# Shaping a nanobody interface on SdhE

The starting design is a 121-residue nanobody that rests all three of its binding loops, CDR1, CDR2 and CDR3, against the FAD assembly factor SdhE from Alphaproteobacteria.

Target sequence: MAEPAHLSPRLARAKFRAWHRGTREADYMFGCYFDTFHTAWDEAALAWFEALLEEEDVDVLAWALGTAEPPVRLQGGQMDALRKFDYVSI

Starting nanobody: QVQLVESGGGVVQPGRSLRLSCAASGFTAKPLYSGWYRQAPGKQRELVASIGALPGDTNYADSVKGRFTISRDNSKNTMYLQMNSLKPEDTAVYYCAKTFLIGGSSLETYWGQGTQVTVSS

Backbone model:
Amino acid sequence: MAEPAHLSPRLARAKFRAWHRGTREADYMFGCYFDTFHTAWDEAALAWFEALLEEEDVDVLAWALGTAEPPVRLQGGQMDALRKFDYVSI
Amino acid sequence: QVQLVESGGGVVQPGRSLRLSCAASGFTAKPLYSGWYRQAPGKQRELVASIGALPGDTNYADSVKGRFTISRDNSKNTMYLQMNSLKPEDTAVYYCAKTFLIGGSSLETYWGQGTQVTVSS
Repeated sequence: MAEPAHLSPRLARAKFRAWHRGTREADYMFGCYFDTFHTAWDEAALAWFEALLEEEDVDVLAWALGTAEPPVRLQGGQMDALRKFDYVSI
Repeated sequence: QVQLVESGGGVVQPGRSLRLSCAASGFTAKPLYSGWYRQAPGKQRELVASIGALPGDTNYADSVKGRFTISRDNSKNTMYLQMNSLKPEDTAVYYCAKTFLIGGSSLETYWGQGTQVTVSS
């Protein structure tokens, strides 16, 4: 198991963006999701997360909370995992 | 059809305890936050306690800190308010509410019908 002492530049940027959304809810959702899952991501999974980071936080929260449907391009197993919130640690 | 139903109110003496329940049905989404509010005659409805979508995200009105505890049992779709060391000033109709983020920064709040709590000797 590799120790993640150094993230690739792309992963480092994604981590920074995930933790600097500007609201408590979004920071913990995006940030904890990244911290929990990134070590298992292939290219498609990272690209998915990067696409999620480009969306408005209130829309992503609504998708995660189940009050609105995500666009089809973002649906799938990673969205299902986001909706569990079991990765959030305060 | 969504519904919130409060129960557990009543008449009690000062210093005693009550536990309010808020049973939710018909909701398919998670609320952004849920809470208990109260309204005494002639006064504005005020937040008593809230619990957010994030684990451990609870807030209390200063007047109830240390005496009231909000909690949630997701397996029963029920939210609770444990009210200890009750005072006459706690007399009010208590309402549970759930607030949903419905997209584009829009919020929608659903209310129960209320349960009366009366603290008097």

Residues are numbered sequentially along each chain, not by an antibody scheme. All structures and outcomes here are computed predictions that no measurement has verified.

In CDR1, A29 lies against the target's G66 and T67, while K30 and L32 meet target L65. In CDR2, L54 sits among the target's E25, Y28, V88 and I90, P55 touches target V88, and D57 forms a salt bridge with target R24. In CDR3, F100 rests on target T67, and L101 contacts the target's helical residues V58, L61 and A62.

Each candidate adds one mutation to the working design, the best design so far, and is compared with it.

## CDR3 near target T67, CDR2 near target R24

Mutating L to T at position 101 likely makes the nanobody a looser binder. Threonine keeps the backbone hydrogen bond to target T67 and the contact with A62, but no longer reaches V58 or L61. The shorter, more polar side chain probably leaves this hydrophobic surface poorly covered. L101 stays.

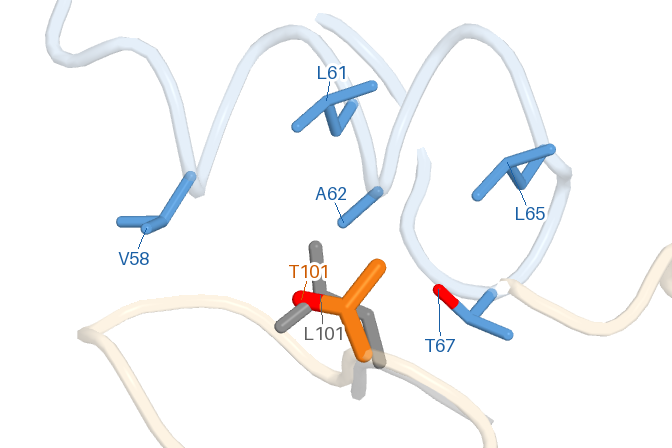
L to T at position 101, with the old side chain gray, the new one orange, and target V58, L61, A62, L65 and T67 blue. Only one of the repeated predictions is pictured each time, with dashes for its possible hydrogen bonds; some don't hold up in repeat predictions, and the text doesn't count them.

D to K at position 57 is predicted to strongly disfavor binding. Aspartate pairs with target R24, despite the like charge of E25 nearby, whereas the lysine candidate cannot be placed reliably. Replacing a salt bridge with neighboring positive charges is a plausible cause, and the mutation is dropped.

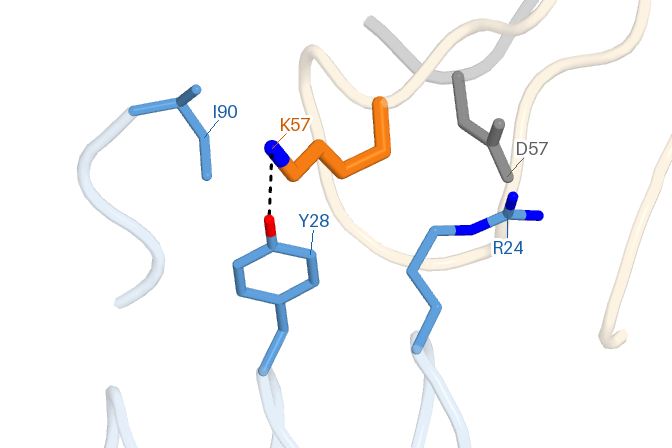
D to K at position 57, with target R24, Y28 and I90.

I to N at position 102 yields a candidate expected to grip the target about as firmly as before. Isoleucine only grazes target T67. Asparagine grazes both T67 and A62, while the binder's L101 loses its contact with A62. So peripheral a position seems to tolerate a polar side chain, but without a gain the working design is unchanged.

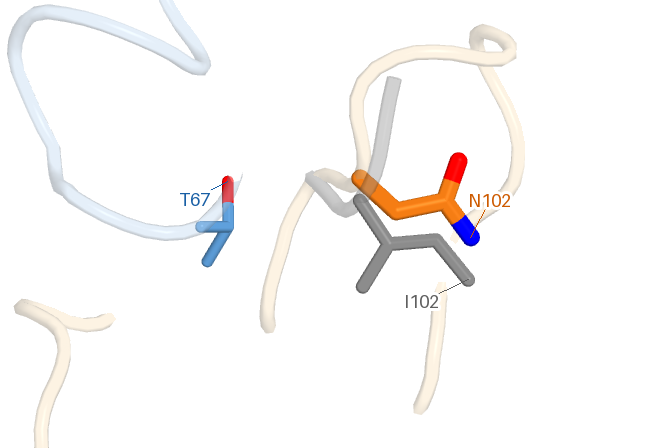
I to N at position 102, with target T67.

D to S at position 57 leaves the nanobody a weaker binder in the model. Serine cannot form the salt bridge with target R24, and its placement is uncertain. Since a neutral residue hurts and a positive one hurts more, the negative charge itself appears useful. D57 stays.

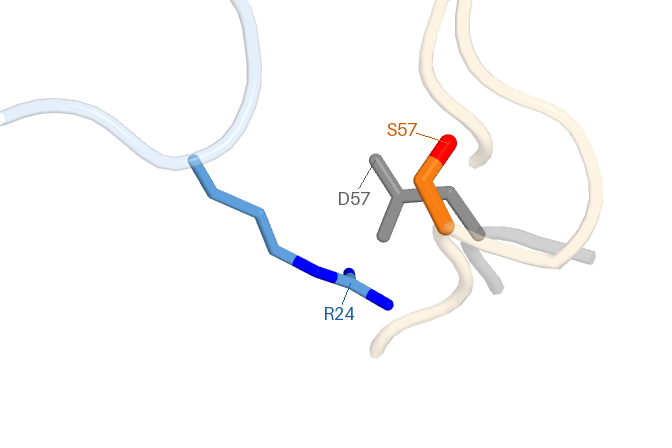
D to S at position 57, with target R24.

## The CDR3 stretch facing target V58, D59 and T67

S to A at position 105 likely makes binding neither tighter nor looser. Alanine settles against target V58, which serine only brushes. A closer contact does not necessarily improve a design, and this one is not carried forward.

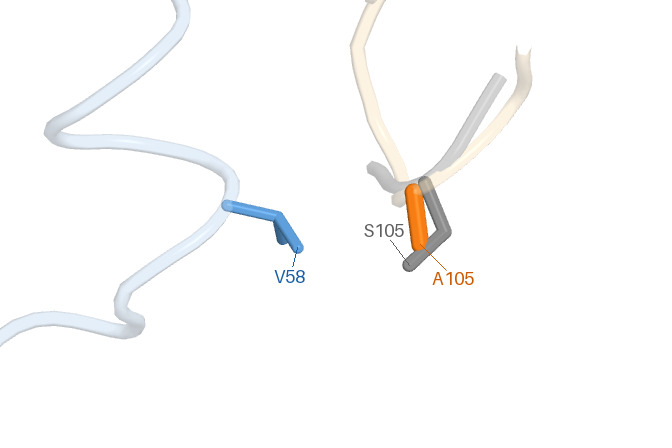
S to A at position 105, with target V58.

G to N at position 104 is computed to disfavor binding. Glycine lies lightly against target V58 and D59, and the asparagine candidate has no dependable placement. The loop may need glycine's small size or its freedom to adopt unusual backbone angles. G104 stays.

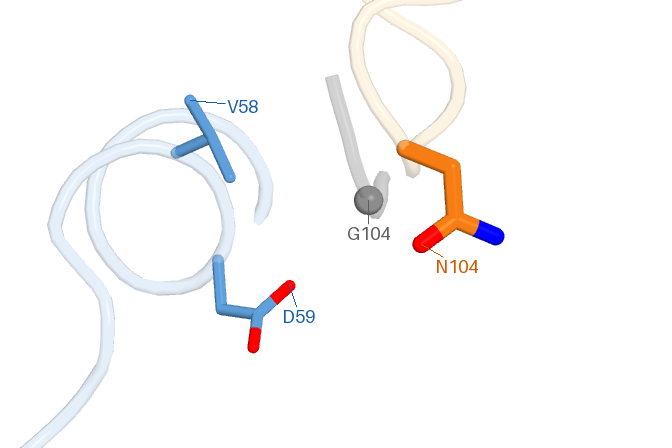
G to N at position 104, with target V58 and D59.

I to L at position 102 yields a nanobody predicted to grip the target more firmly. Both isomers make only glancing contact with target T67, so the contacts do not explain the gain. The L102 candidate becomes the working design.

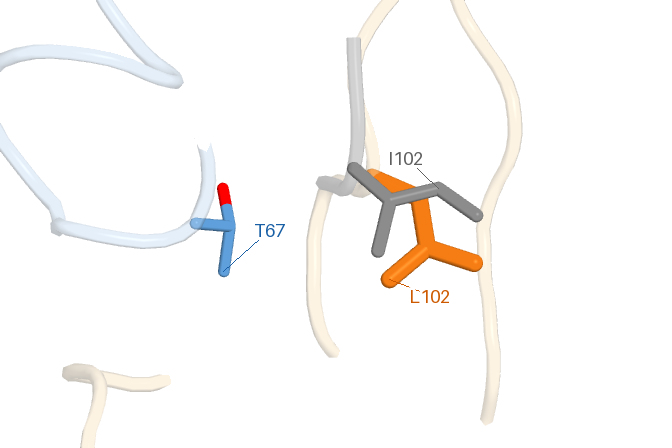
I to L at position 102, with target T67.

S to G at position 105 is expected to leave the nanobody a stronger binder. Glycine, like serine, only skims target V58, and the binder's L101 loses its contact with target A62. The benefit may come from backbone freedom that lets CDR3 settle differently. G105 joins L102 in the working design, where G104 now makes a backbone hydrogen bond to target D59.

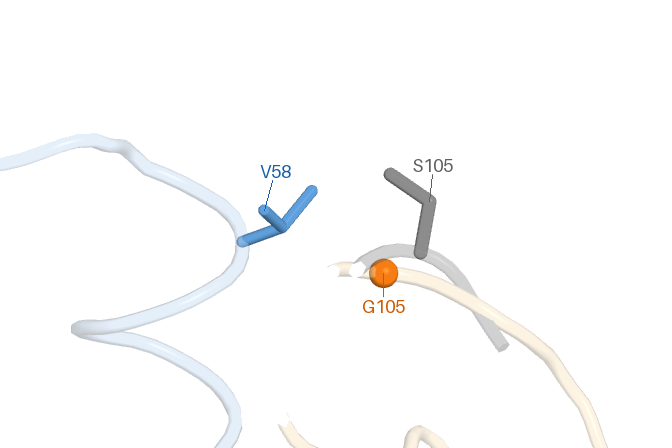
S to G at position 105, with target V58.

G to V at position 104 likely makes the nanobody a much looser binder. The backbone hydrogen bond to target D59 survives, although over in CDR2, L54 loses a contact that the working design makes with target F85. Valine branches close to the backbone and may strain the loop enough to shift the binder. The candidate is set aside.

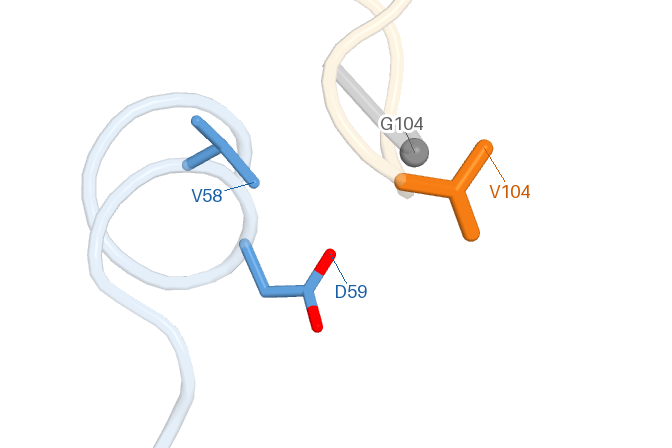
G to V at position 104, with target V58 and D59.

## The hydrophobic surface around target L65 and Y28

L to T at position 32 strongly disfavors binding in the model. Leucine in this CDR1 position lies against target L65, whereas threonine has only a faint contact with target A44, outside the original site. This suggests that the nanobody sits differently once the hydrophobic contact is gone. Binder D57 also loses a contact with target I90, and G104 loses its hydrogen bond to target D59. L32 stays.

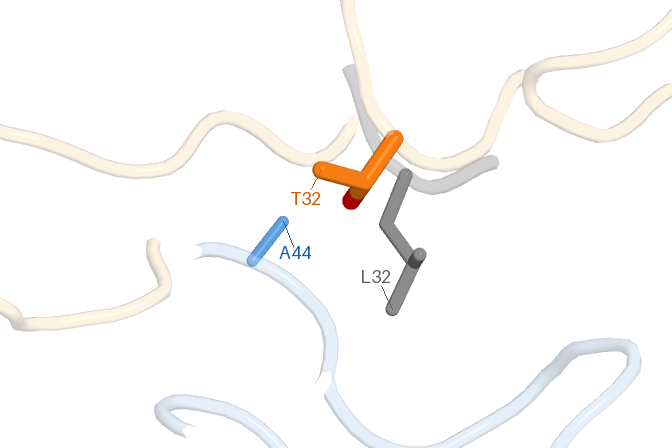
L to T at position 32, with target A44 and the old binder laid onto the new pose.

A to F at position 53 yields a candidate computed to hold the target more firmly. Alanine scarcely reaches target L65, while the phenylalanine ring extends from CDR2 to the target's E25, L61, L65 and F85. It appears to fill a largely hydrophobic space, which seems to outweigh the contacts given up: binder L32 with target L65, and binder L54 with target F85 and V88. F53 enters the working design.

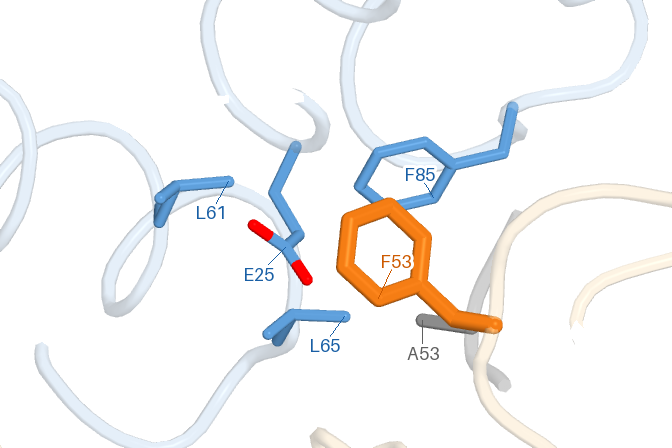
A to F at position 53, with target E25, L61, L65 and F85.

L to Y at position 101 is predicted to leave the nanobody a far weaker binder. Tyrosine keeps the contacts with target V58 and L61 and the backbone hydrogen bond to T67, and it adds A62. Those contacts alone do not explain the loss. With threonine also faring poorly, the site may prefer a nonpolar side chain of leucine's size. L101 remains.

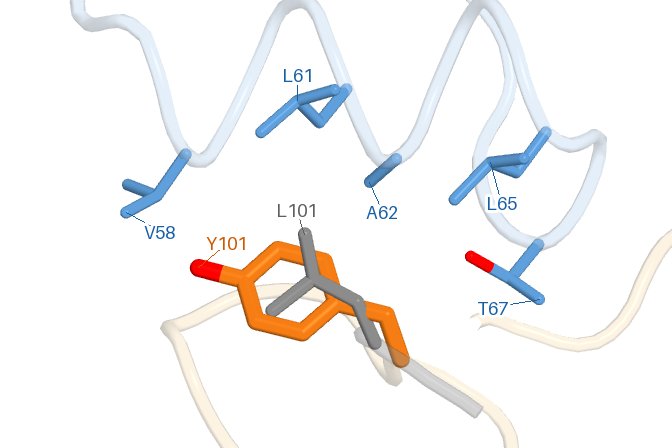
L to Y at position 101, with target V58, L61, A62, L65 and T67.

L to F at position 54 likely loosens binding. In the working design, leucine touches target R24, E25, Y28 and I90. Phenylalanine trades R24 for V88, and the binder's P55 loses its own contact with V88. The ring may be displacing its neighbor, and the mutation is not kept.

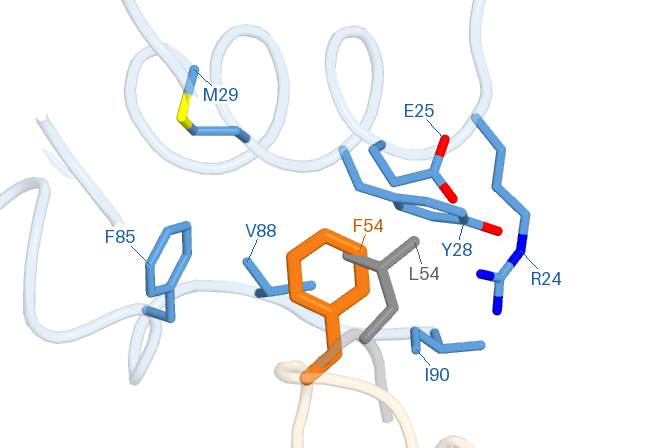
L to F at position 54, with target R24, E25, Y28, M29, F85, V88 and I90.

L to E at position 54 is expected to disfavor binding sharply. No reliable arrangement emerges for glutamate, but leucine's surroundings suggest a reason: a carboxylate here would sit beside the negative target E25 and be a poor partner for Y28 and I90. L54 stays.

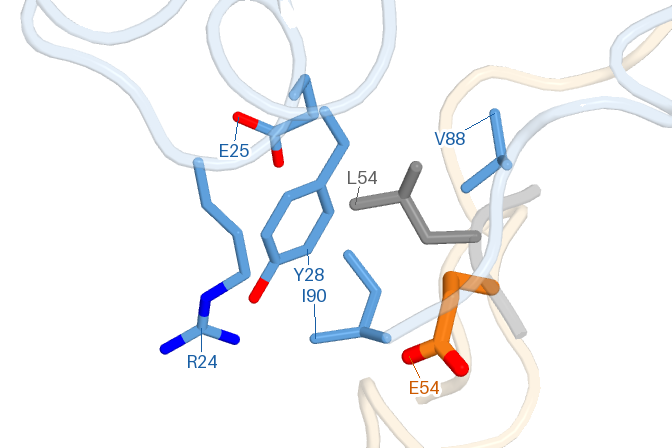
L to E at position 54, with target R24, E25, Y28, V88 and I90.

## Contacts across the three binding loops

F to E at position 100 yields a nanobody predicted to grip less firmly. Both side chains lie against target T67. Glutamate, however, replaces a broad nonpolar ring with a charge that has no evident partner, which may make the same contact less favorable. F100 stays.

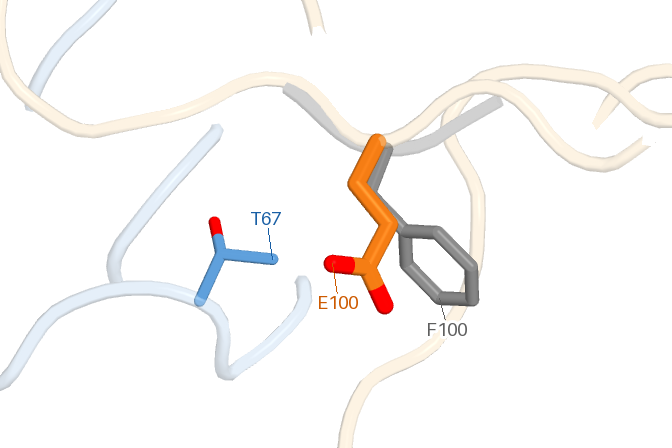
F to E at position 100, with target T67.

G to N at position 104, now tried alongside F53, L102 and G105, leaves a much weaker binder in the model. Glycine's backbone hydrogen bond to target D59 disappears, and asparagine finds no consistent contact. The penalty is larger than before, perhaps because there is now a hydrogen bond to lose. G104 is retained.

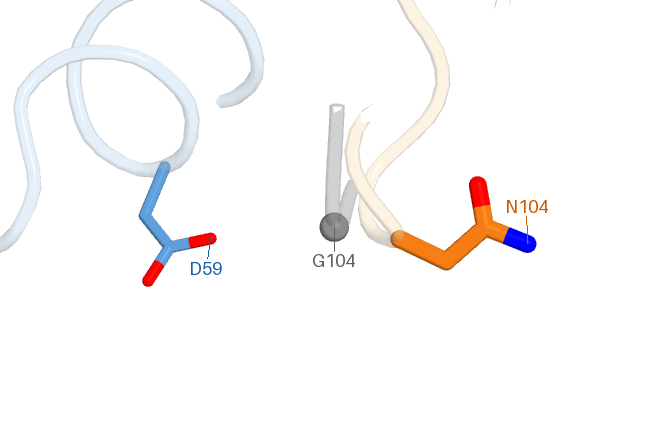
G to N at position 104, with target D59.

L to W at position 54 likely makes binding far looser. Tryptophan keeps leucine's contacts with target R24, E25, Y28 and I90 and adds V88, but binder P55 again loses V88. Both aromatic substitutions share this pattern, and the larger fares worse, which points to crowding. The working design keeps leucine.

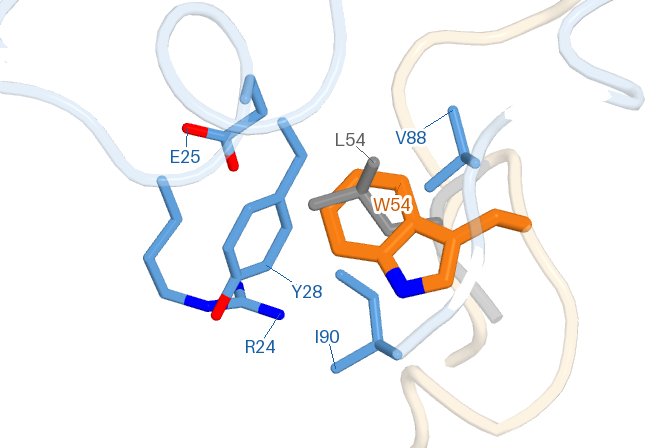
L to W at position 54, with target R24, E25, Y28, V88 and I90.

G to D at position 105 is computed to weigh heavily against binding. Either residue only brushes target V58, so direct contact offers little explanation. Serine and alanine are also less favorable than glycine here, suggesting a need for flexibility, and aspartate may add repulsion from target D59. G105 stays.

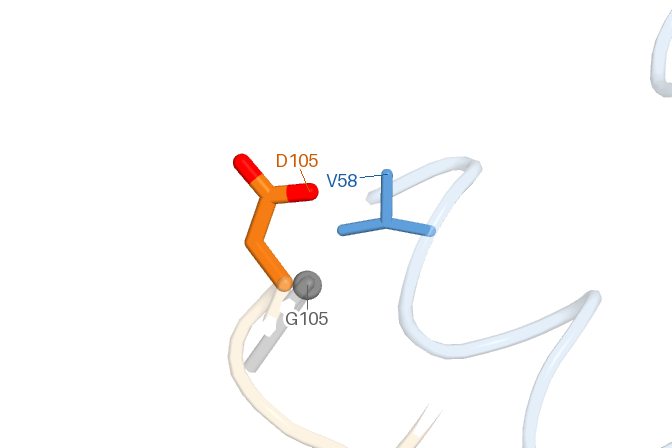
G to D at position 105, with target V58.

K to Y at position 30 yields a candidate expected to hold the target less firmly. Both residues rest against target L65 and make the same backbone-to-backbone hydrogen bond with it, leaving the decline unexplained by the contacts. K30 stays.

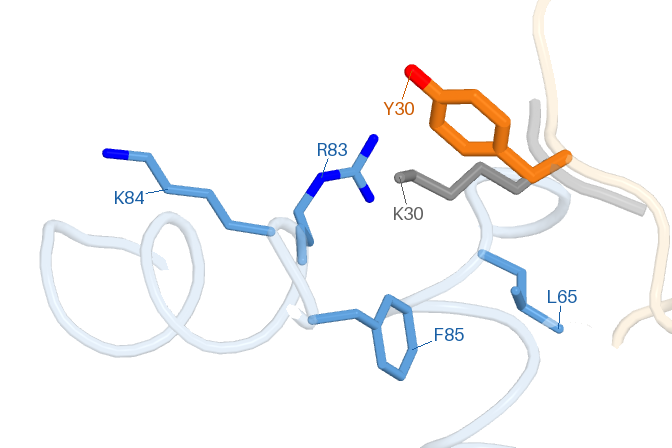
K to Y at position 30, with target L65, R83, K84 and F85.

## The whole interface

The best design carries three mutations: A to F at position 53, I to L at position 102 and S to G at position 105. It is predicted to bind far better than the starting nanobody, and its interface is modelled with confidence.

Final nanobody: QVQLVESGGGVVQPGRSLRLSCAASGFTAKPLYSGWYRQAPGKQRELVASIGFLPGDTNYADSVKGRFTISRDNSKNTMYLQMNSLKPEDTAVYYCAKTFLLGGGSLETYWGQGTQVTVSS

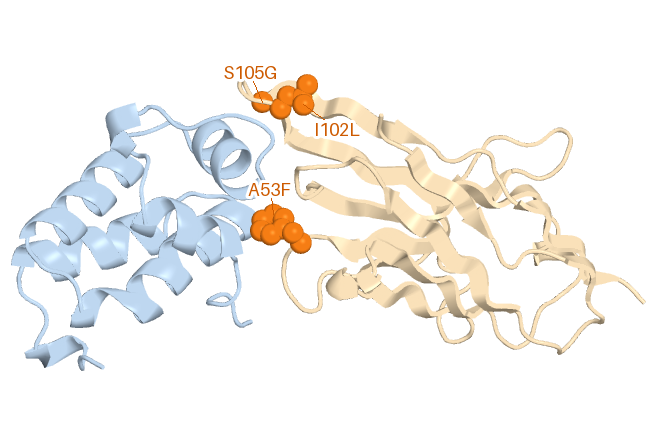
The final complex, with the target pale blue, the binder pale orange, and side chains that differ from the start as orange spheres.

The predictions favor a binder with hydrophobic side chains sized to their sites: phenylalanine at 53 against target L61, L65 and F85, leucine at 54 against target Y28 and I90, and leucine at 101 against target V58 and L61. Around them, they favor an acidic residue at 57 to pair with target R24, phenylalanine over glutamate at 100, leucine over isoleucine at 102, and lysine over tyrosine at 30. Glycine is preferred at both 104 and 105. Backbone hydrogen bonds link binder positions 30, 101 and 104 to target L65, T67 and D59, respectively.

The same predictions argue against aromatic bulk at 54 or 101, negative charge at 54, 100 or 105, removing or reversing the charge at 57, and adding a side chain at 104. They also disfavor threonine in place of leucine at 101 or 32, although the result at 32 comes from a design without F53.